# Nanobody variants against an archaeal HypC/HybG/HupF chaperone

The target is an archaeal hydrogenase formation chaperone of the HypC/HybG/HupF family.

Target sequence: MCVAYPGKVIEINGEFAKVDFGGTVKDNVLISLVNAKVGDYVLVHAGYAIQIVDEEEARKTIELWEEMTKELDEEQKRRDLYEAIGGKGE

Starting nanobody, numbered sequentially along the chain: EVQLVESGGRLVRTGGSLRLSCAASGRTSSIYYMGWFRQAPGKEREVVAAIKLRRGQTWHADFVKGRFTISRDNAKNTVYLQMNSLKPEDTAVYYCAALIKDPDGSPQQYWGQGTQVTVSS

Co-folded model of the target and the binder:
Amino acid sequence: MCVAYPGKVIEINGEFAKVDFGGTVKDNVLISLVNAKVGDYVLVHAGYAIQIVDEEEARKTIELWEEMTKELDEEQKRRDLYEAIGGKGE
Amino acid sequence: EVQLVESGGRLVRTGGSLRLSCAASGRTSSIYYMGWFRQAPGKEREVVAAIKLRRGQTWHADFVKGRFTISRDNAKNTVYLQMNSLKPEDTAVYYCAALIKDPDGSPQQYWGQGTQVTVSS
């Protein structure tokens, strides 16, 4: 089942918003289909905010994925550093 | 579109072992994380283990460290969860999930149907 990942509205300019997906910000999200405010969480599809979602549910989804992705990204950074200083060369 | 199908959940005794499988199909080249999650009745869903598919880096939650191992099949779009030394506390529905980016850059999450694991005393 496909479920849009929630993003937080961090800025609104007219009918457009910046939406933060936890380190990735998408500019120019069209919010005219919903009555969203800065601080609201929205589902984005094809450049449109299509739904305002409950903050508690949105935070649970974000926290679920962020803990995992943060740890994996930190491991990647350590591995990249190891390779840059020649660890693979023996 | 991505589809995830879990299998392998069943009843096992405390101390037993079980391997879950998650087969991914569709636009699988767009997947950059896959993971195993679980949810027991009346509890919140929690992350169990994950793998970053580009280089195969793995992560395991502390509560399963040393007992569960996530892995993948190099030739197939299949991810496994090997569960050893099972405890009654591991009883839950186990979900496979994937994180991908759509072409417009929006992140999307895909979830399997879940597979029930029951660990008896």

All structures and outcomes here are computed predictions, untested by experiment.

## Ser106 to Arg

Ser106, in the binder's CDR3 loop, grazes target Lys26 and Val44. With Arg there, the modelled interaction gets weaker. No reliable pose emerges, but a long, positive side chain may be unwelcome beside the target's lysine.

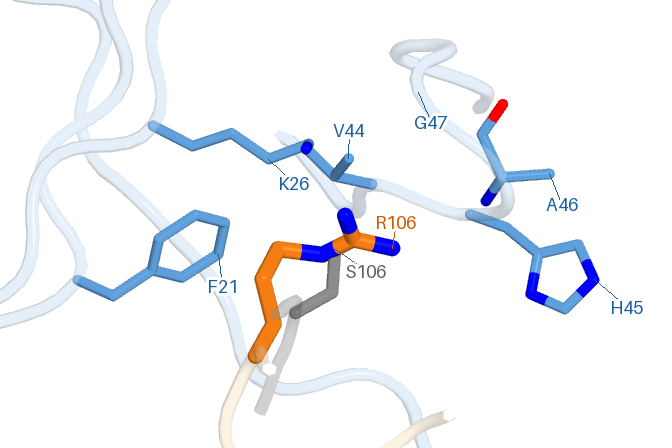
Ser106 to Arg, overlaid on the earlier pose, with the old side chain gray, the new one orange and target residues, including Lys26 and Val44, blue. In every panel, a dashed line is a polar contact in that particular model; the text counts only contacts that most of the models share.

## Gln108 to Val

Val replaces CDR3's Gln108, which rests against target Ala4. The ranking hardly moves. Val only skims target Cys2, Val3 and Tyr5, suggesting that the glutamine contributes little that is hard to replace.

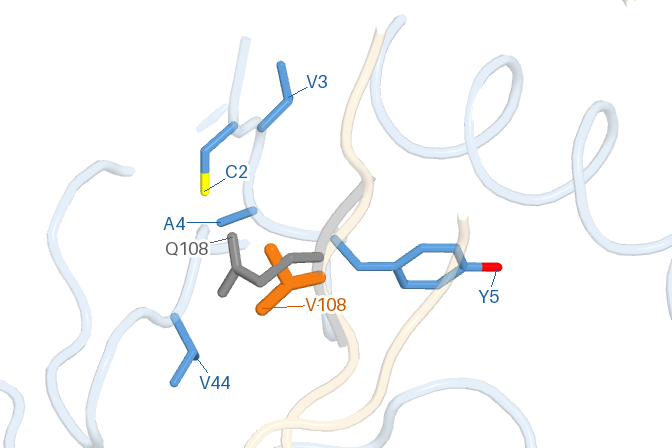
Gln108 to Val beside target Cys2, Val3, Ala4 and Tyr5.

## Lys52 to Gln and Asp104 to Met

Lys52 in CDR2 forms a salt bridge with target Asp73. Asp104 in CDR3 hydrogen-bonds to the backbone of target Ala46 and, through its own backbone, to target Lys26. Replacing them with Gln and Met is predicted to be harmful. The pose is uncertain, and losing either charged side chain could be responsible.

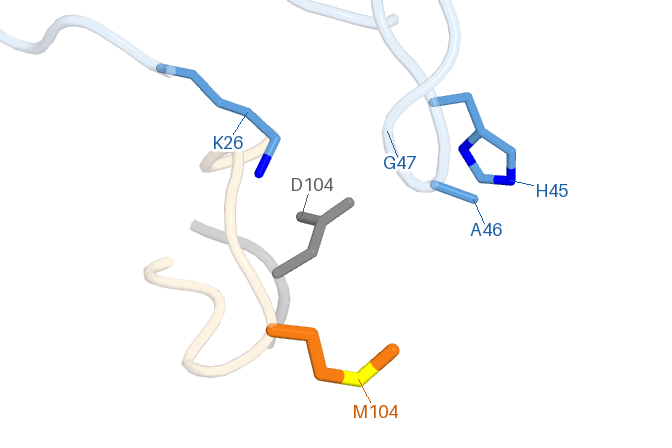
Asp104 to Met, overlaid on the earlier pose, near target Lys26 and Ala46.

## Pro107 to Leu

CDR3's Pro107 lies against target Tyr5 and Phe21 and shares a backbone hydrogen bond with that tyrosine. Leu is predicted to be harmless. It keeps these contacts, probably because another nonpolar side chain suits the aromatic rings equally well.

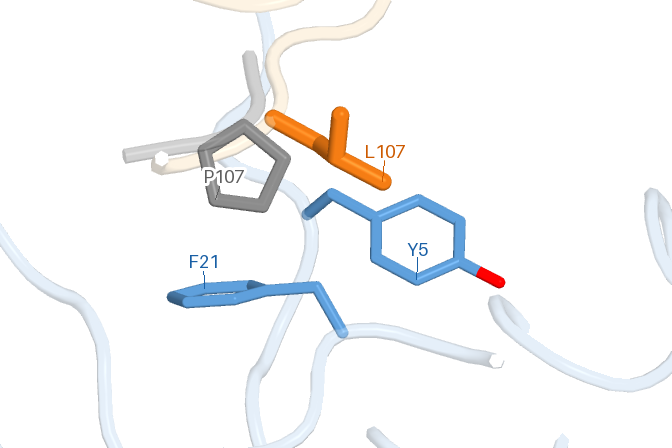
Pro107 to Leu with target Tyr5 and Phe21.

## Ala98 to Lys and Asp104 to Tyr

In CDR3, Lys replaces Ala98, which brushes target Trp65, and Tyr replaces Asp104, the partner of target Lys26 and Ala46. The variant ranks lower. It has no dependable pose, and added bulk at either position might be the cause.

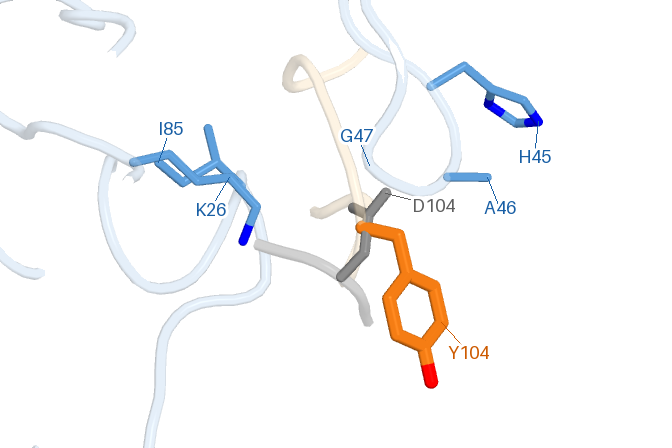
Asp104 to Tyr near target Lys26, His45 and Ala46.

## Pro107 to Met

Met now takes the place of binder Pro107 against target Tyr5 and Phe21. The modelled interaction stays about as strong. The packing and backbone bond survive, as with Leu, so this position seems to accept several nonpolar shapes.

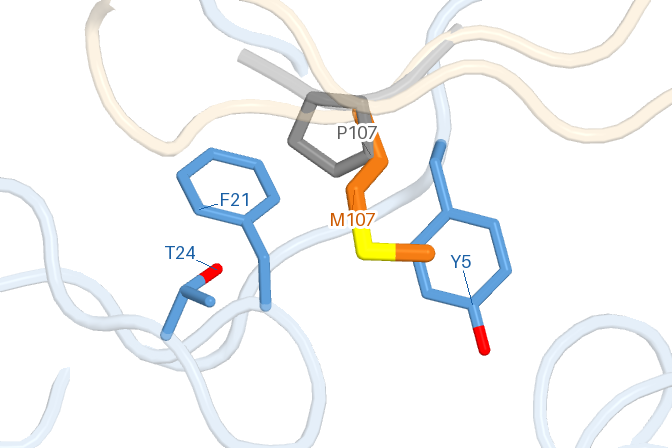
Pro107 to Met with target Tyr5, Phe21 and Thr24.

## Leu53 to Trp and Ser106 to Val

Leu53 in CDR2 has no lasting target contact, while binder Ser106 lightly touches target Lys26 and Val44. With Trp and Val in their places, the variant ranks higher and becomes the best design so far.

Binder Trp53 also lacks steady contact, but Val106 settles against target Phe21 and Lys26, although its neighbour Pro107 loses the backbone bond to target Tyr5. Compact nonpolar packing plausibly helps, though neither replacement is tested alone.

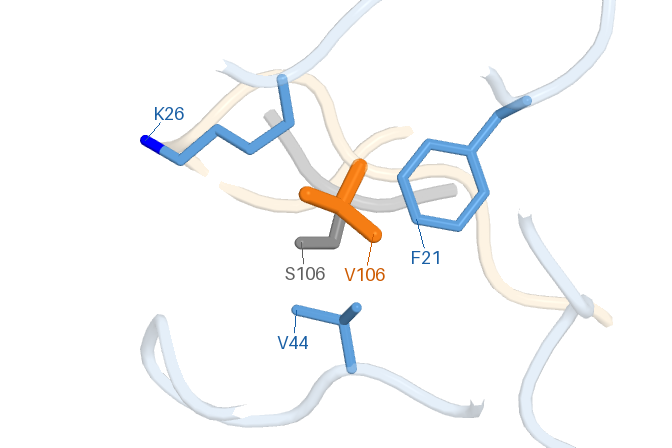
Ser106 to Val among target Phe21, Lys26 and Val44.

## Gly105 to Ser and Gln109 to Leu

In CDR3, Gly105 just reaches target Thr24. Binder Gln109 nestles against target Val3, Tyr5 and Trp65, hydrogen-bonding to the tryptophan and pairing backbones with the valine. With Ser and Leu, the modelled interaction gets much weaker. No trustworthy pose remains. Leu lacks glutamine's hydrogen-bonding amide and Ser restricts the loop more than Gly, so either could matter.

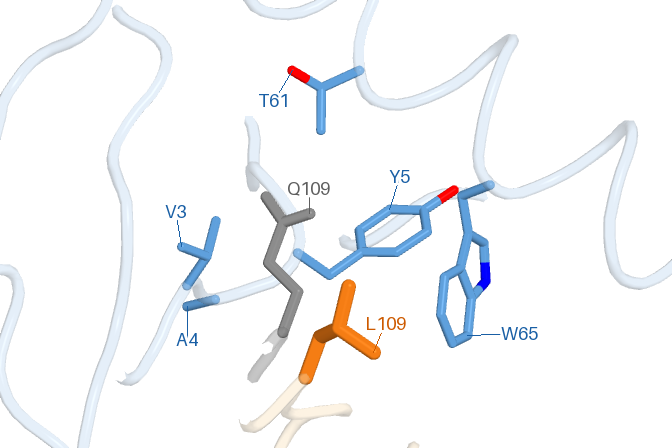
Gln109 to Leu near target Val3, Tyr5 and Trp65.

## Gln109 to Val

Here binder Gln109, between target Val3, Tyr5 and Trp65, is replaced alone. Val is predicted to be harmful. It keeps the backbone bond and still touches target Trp65, but loses the hydrogen bond to that residue and the other packing. The site likely needs glutamine's reach and polar tip.

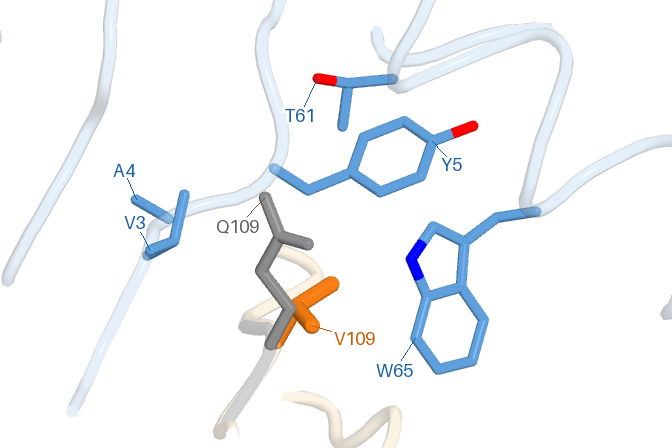
Gln109 to Val near target Val3, Tyr5 and Trp65.

## Gln109 to Arg and Tyr110 to Ile

Arg replaces the same glutamine, and Ile replaces its CDR3 neighbour Tyr110, which leans on target Cys2. This pair ranks far lower. Without a reliable pose, contacts cannot show how the two replacements share the cost.

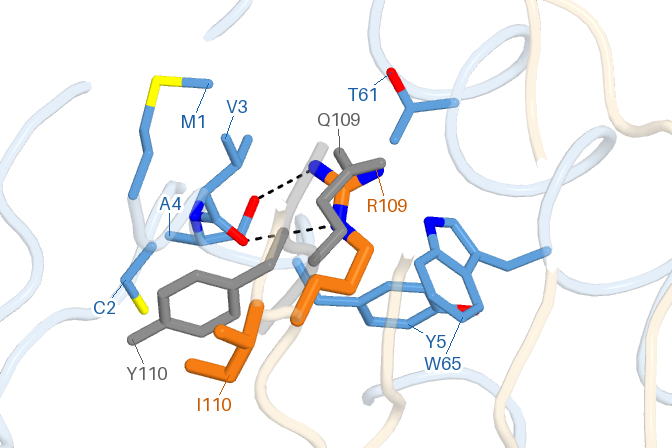
Gln109 to Arg and Tyr110 to Ile near target Cys2, Val3 and Trp65.

## Gln108 to Trp

In the best design so far, binder Gln108 only brushes target Cys2 through Tyr5 and Val44. Trp is predicted to be helpful and is carried forward. It packs against target Cys2, Val3 and Ala4. Its broad ring probably covers surface that neither Gln nor the smaller Val covers well.

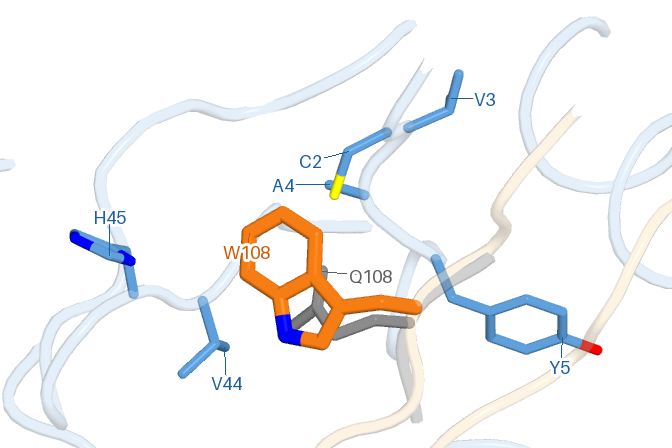
Gln108 to Trp beside target Cys2, Val3, Ala4 and His45.

## Tyr32 to Ser

Tyr32 in CDR1 makes no consistent contact with the target. On replacement with Ser, the modelled interaction gets stronger, and the change is kept. Ser has no steady contact either. Binder Lys52 gains packing against target Leu72, but the contacts offer no direct explanation.

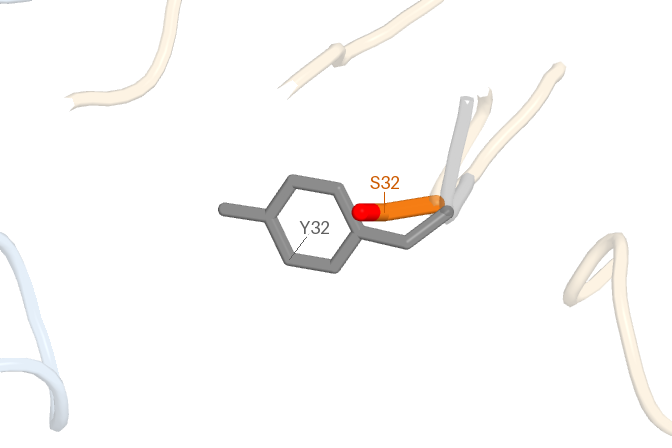
Tyr32 to Ser, with no target residue close enough to draw.

## Gln109 to Arg

Binder Gln109 now hydrogen-bonds to the backbone of target Ala4 as well as to target Trp65. Arg, this time alone, is predicted to be very harmful. The pose becomes uncertain, perhaps because a longer, charged side chain cannot fit where the neutral amide does.

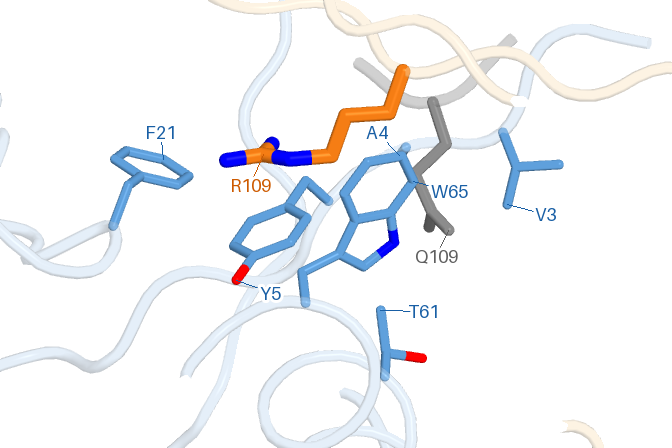
Gln109 to Arg, overlaid on the earlier pose, near target Ala4, Tyr5 and Trp65.

## Thr58 to Ser and Ala98 to Leu

Thr58 in CDR2 grazes target Leu72, and binder Ala98 grazes target Trp65. The variant with Ser and Leu ranks much lower. Both new residues stay in slight contact. Elsewhere, binder Arg55 loses its salt bridge to target Glu83 and binder Trp59 its packing against target Glu67 and Met68, though binder Asp104 gains a bridge to target Lys26. Either replacement may shift how the loops sit.

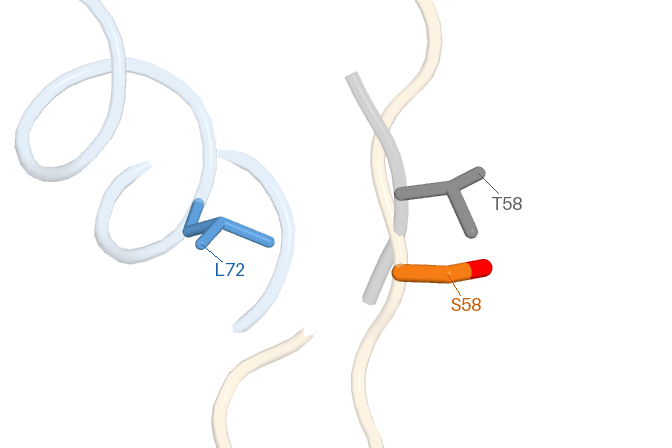
Thr58 to Ser beside target Leu72.

## Arg55 to Leu and Gln57 to Asn

CDR2's Arg55 touches target Gln76 and forms salt bridges with target Asp80 and Glu83. Binder Gln57 lies along target Glu75, Gln76 and Arg79. Leu and Asn together make the modelled interaction far weaker. Both barely reach the target, and binder Trp108 and Gln109 lose contacts too. Shortening both side chains may loosen the fit along this helical region.

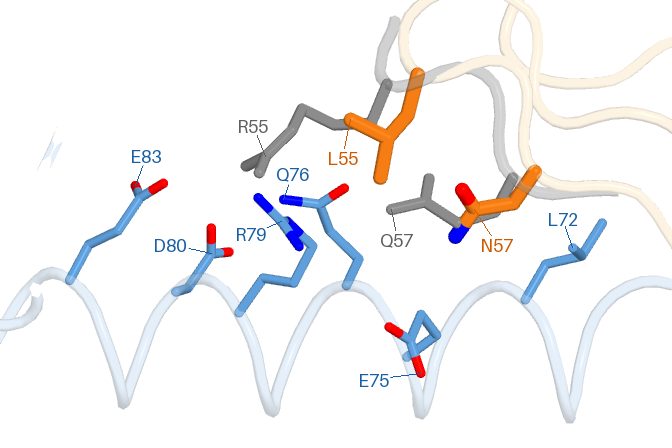
Arg55 to Leu and Gln57 to Asn near target Glu75, Gln76, Asp80 and Glu83.

## Gln57 to Thr and Gln109 to Ala

Thr replaces binder Gln57, beside target Glu75, Gln76 and Arg79, while Ala replaces binder Gln109, bonded to target Ala4 and Trp65. The ranking drops sharply. Thr still touches target Glu75 and hydrogen-bonds to Gln76, whereas Ala loses both side-chain bonds. Earlier variants make position 109 the likelier cause, without clearing position 57.

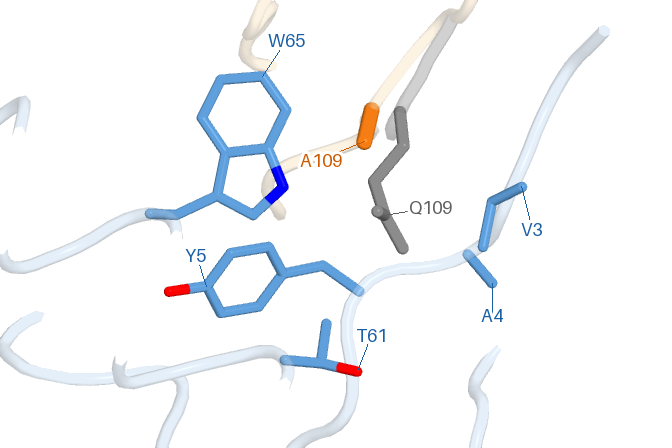
Gln109 to Ala near target Val3, Ala4 and Trp65.

## Arg55 to Gly

Gly removes the side chain of binder Arg55, which bridges to target Asp80 and Glu83 but also sits near the positive target Arg79. The replacement is predicted to be harmless, though it is not carried forward. Only faint contact with target Gln76 and Arg79 remains. Relief of charge repulsion may offset the lost bridges.

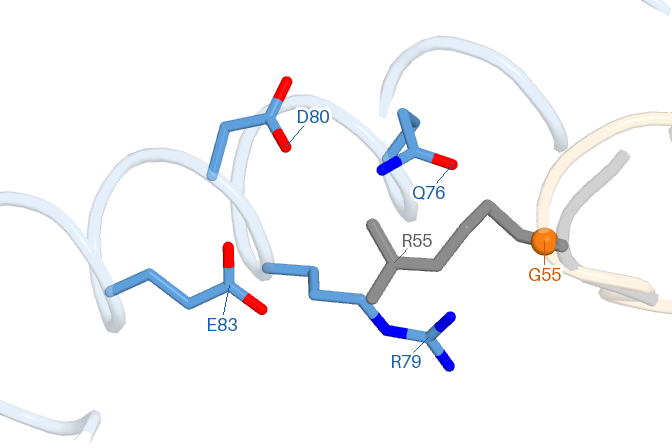
Arg55 to Gly with target Gln76, Arg79, Asp80 and Glu83.

## Arg54 to Ser and Ile100 to Ala

Neither Arg54 in CDR2 nor Ile100 in CDR3 touches the target steadily. With Ser and Ala, the variant ranks higher, and both are kept. Binder Ser54 hydrogen-bonds to target Gln76, Ala100 has no steady partner, and framework Glu44 loses its salt bridge to target Lys60. The new bond may help, but the two replacements cannot be separated.

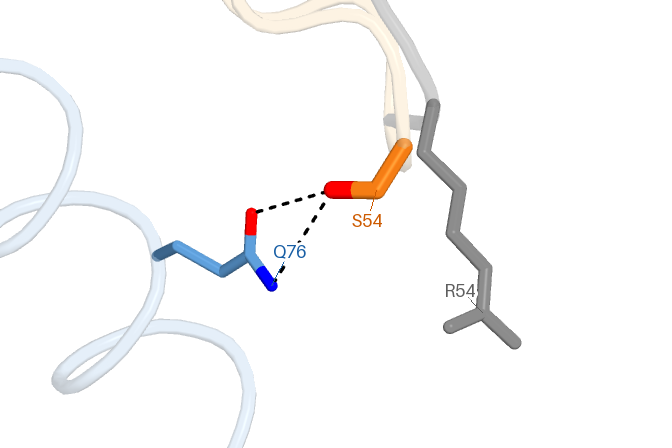
Arg54 to Ser beside target Gln76.

## The final design

The best design overall ranks far higher than the start. It carries Tyr32 to Ser, Leu53 to Trp, Arg54 to Ser, Ile100 to Ala, Ser106 to Val and Gln108 to Trp.

Final sequence: EVQLVESGGRLVRTGGSLRLSCAASGRTSSISYMGWFRQAPGKEREVVAAIKWSRGQTWHADFVKGRFTISRDNAKNTVYLQMNSLKPEDTAVYYCAALAKDPDGVPWQYWGQGTQVTVSS

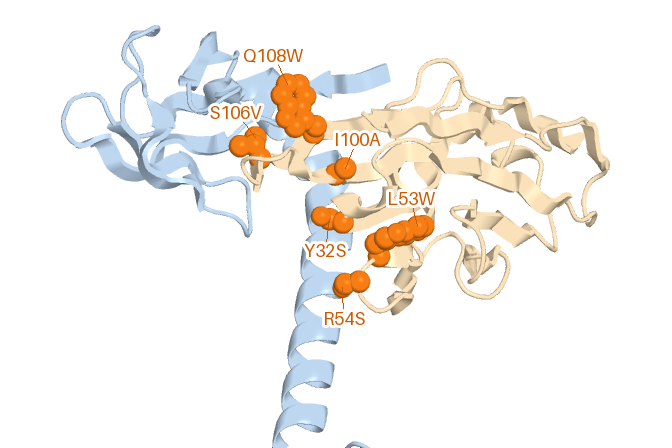
The final complex, with the target pale blue, the binder pale orange and side chains that differ from the start as orange spheres.

## What this target wants from a binder

The predictions favor a CDR3 that runs along the target's N-terminal strand. Binder Gln109 is central, pairing backbones with target Val3 while hydrogen-bonding to target Ala4 and Trp65. Around it, they favor a broad aromatic ring at binder position 108, a nonpolar residue such as Pro, Leu or Met at 107, and probably a compact nonpolar one at 106.

Along the target's helical face, the modelled interface sets binder Tyr33, Phe37, Val47, Trp59, Leu99 and Trp111 against a nonpolar patch formed by target Leu64, Trp65, Met68 and Leu72. Binder Lys52 and Ser54 supply polar partners for target Asp73 and Gln76, while the salt bridges of binder Arg55 appear dispensable. Ser is favored at binder position 32 despite having no steady contact.

In the binder, the predictions argue against replacing Gln109 or putting Arg at 106. More tentatively, since the evidence comes from paired replacements, they disfavor bulk at 98 or 104 and shorter side chains at 57.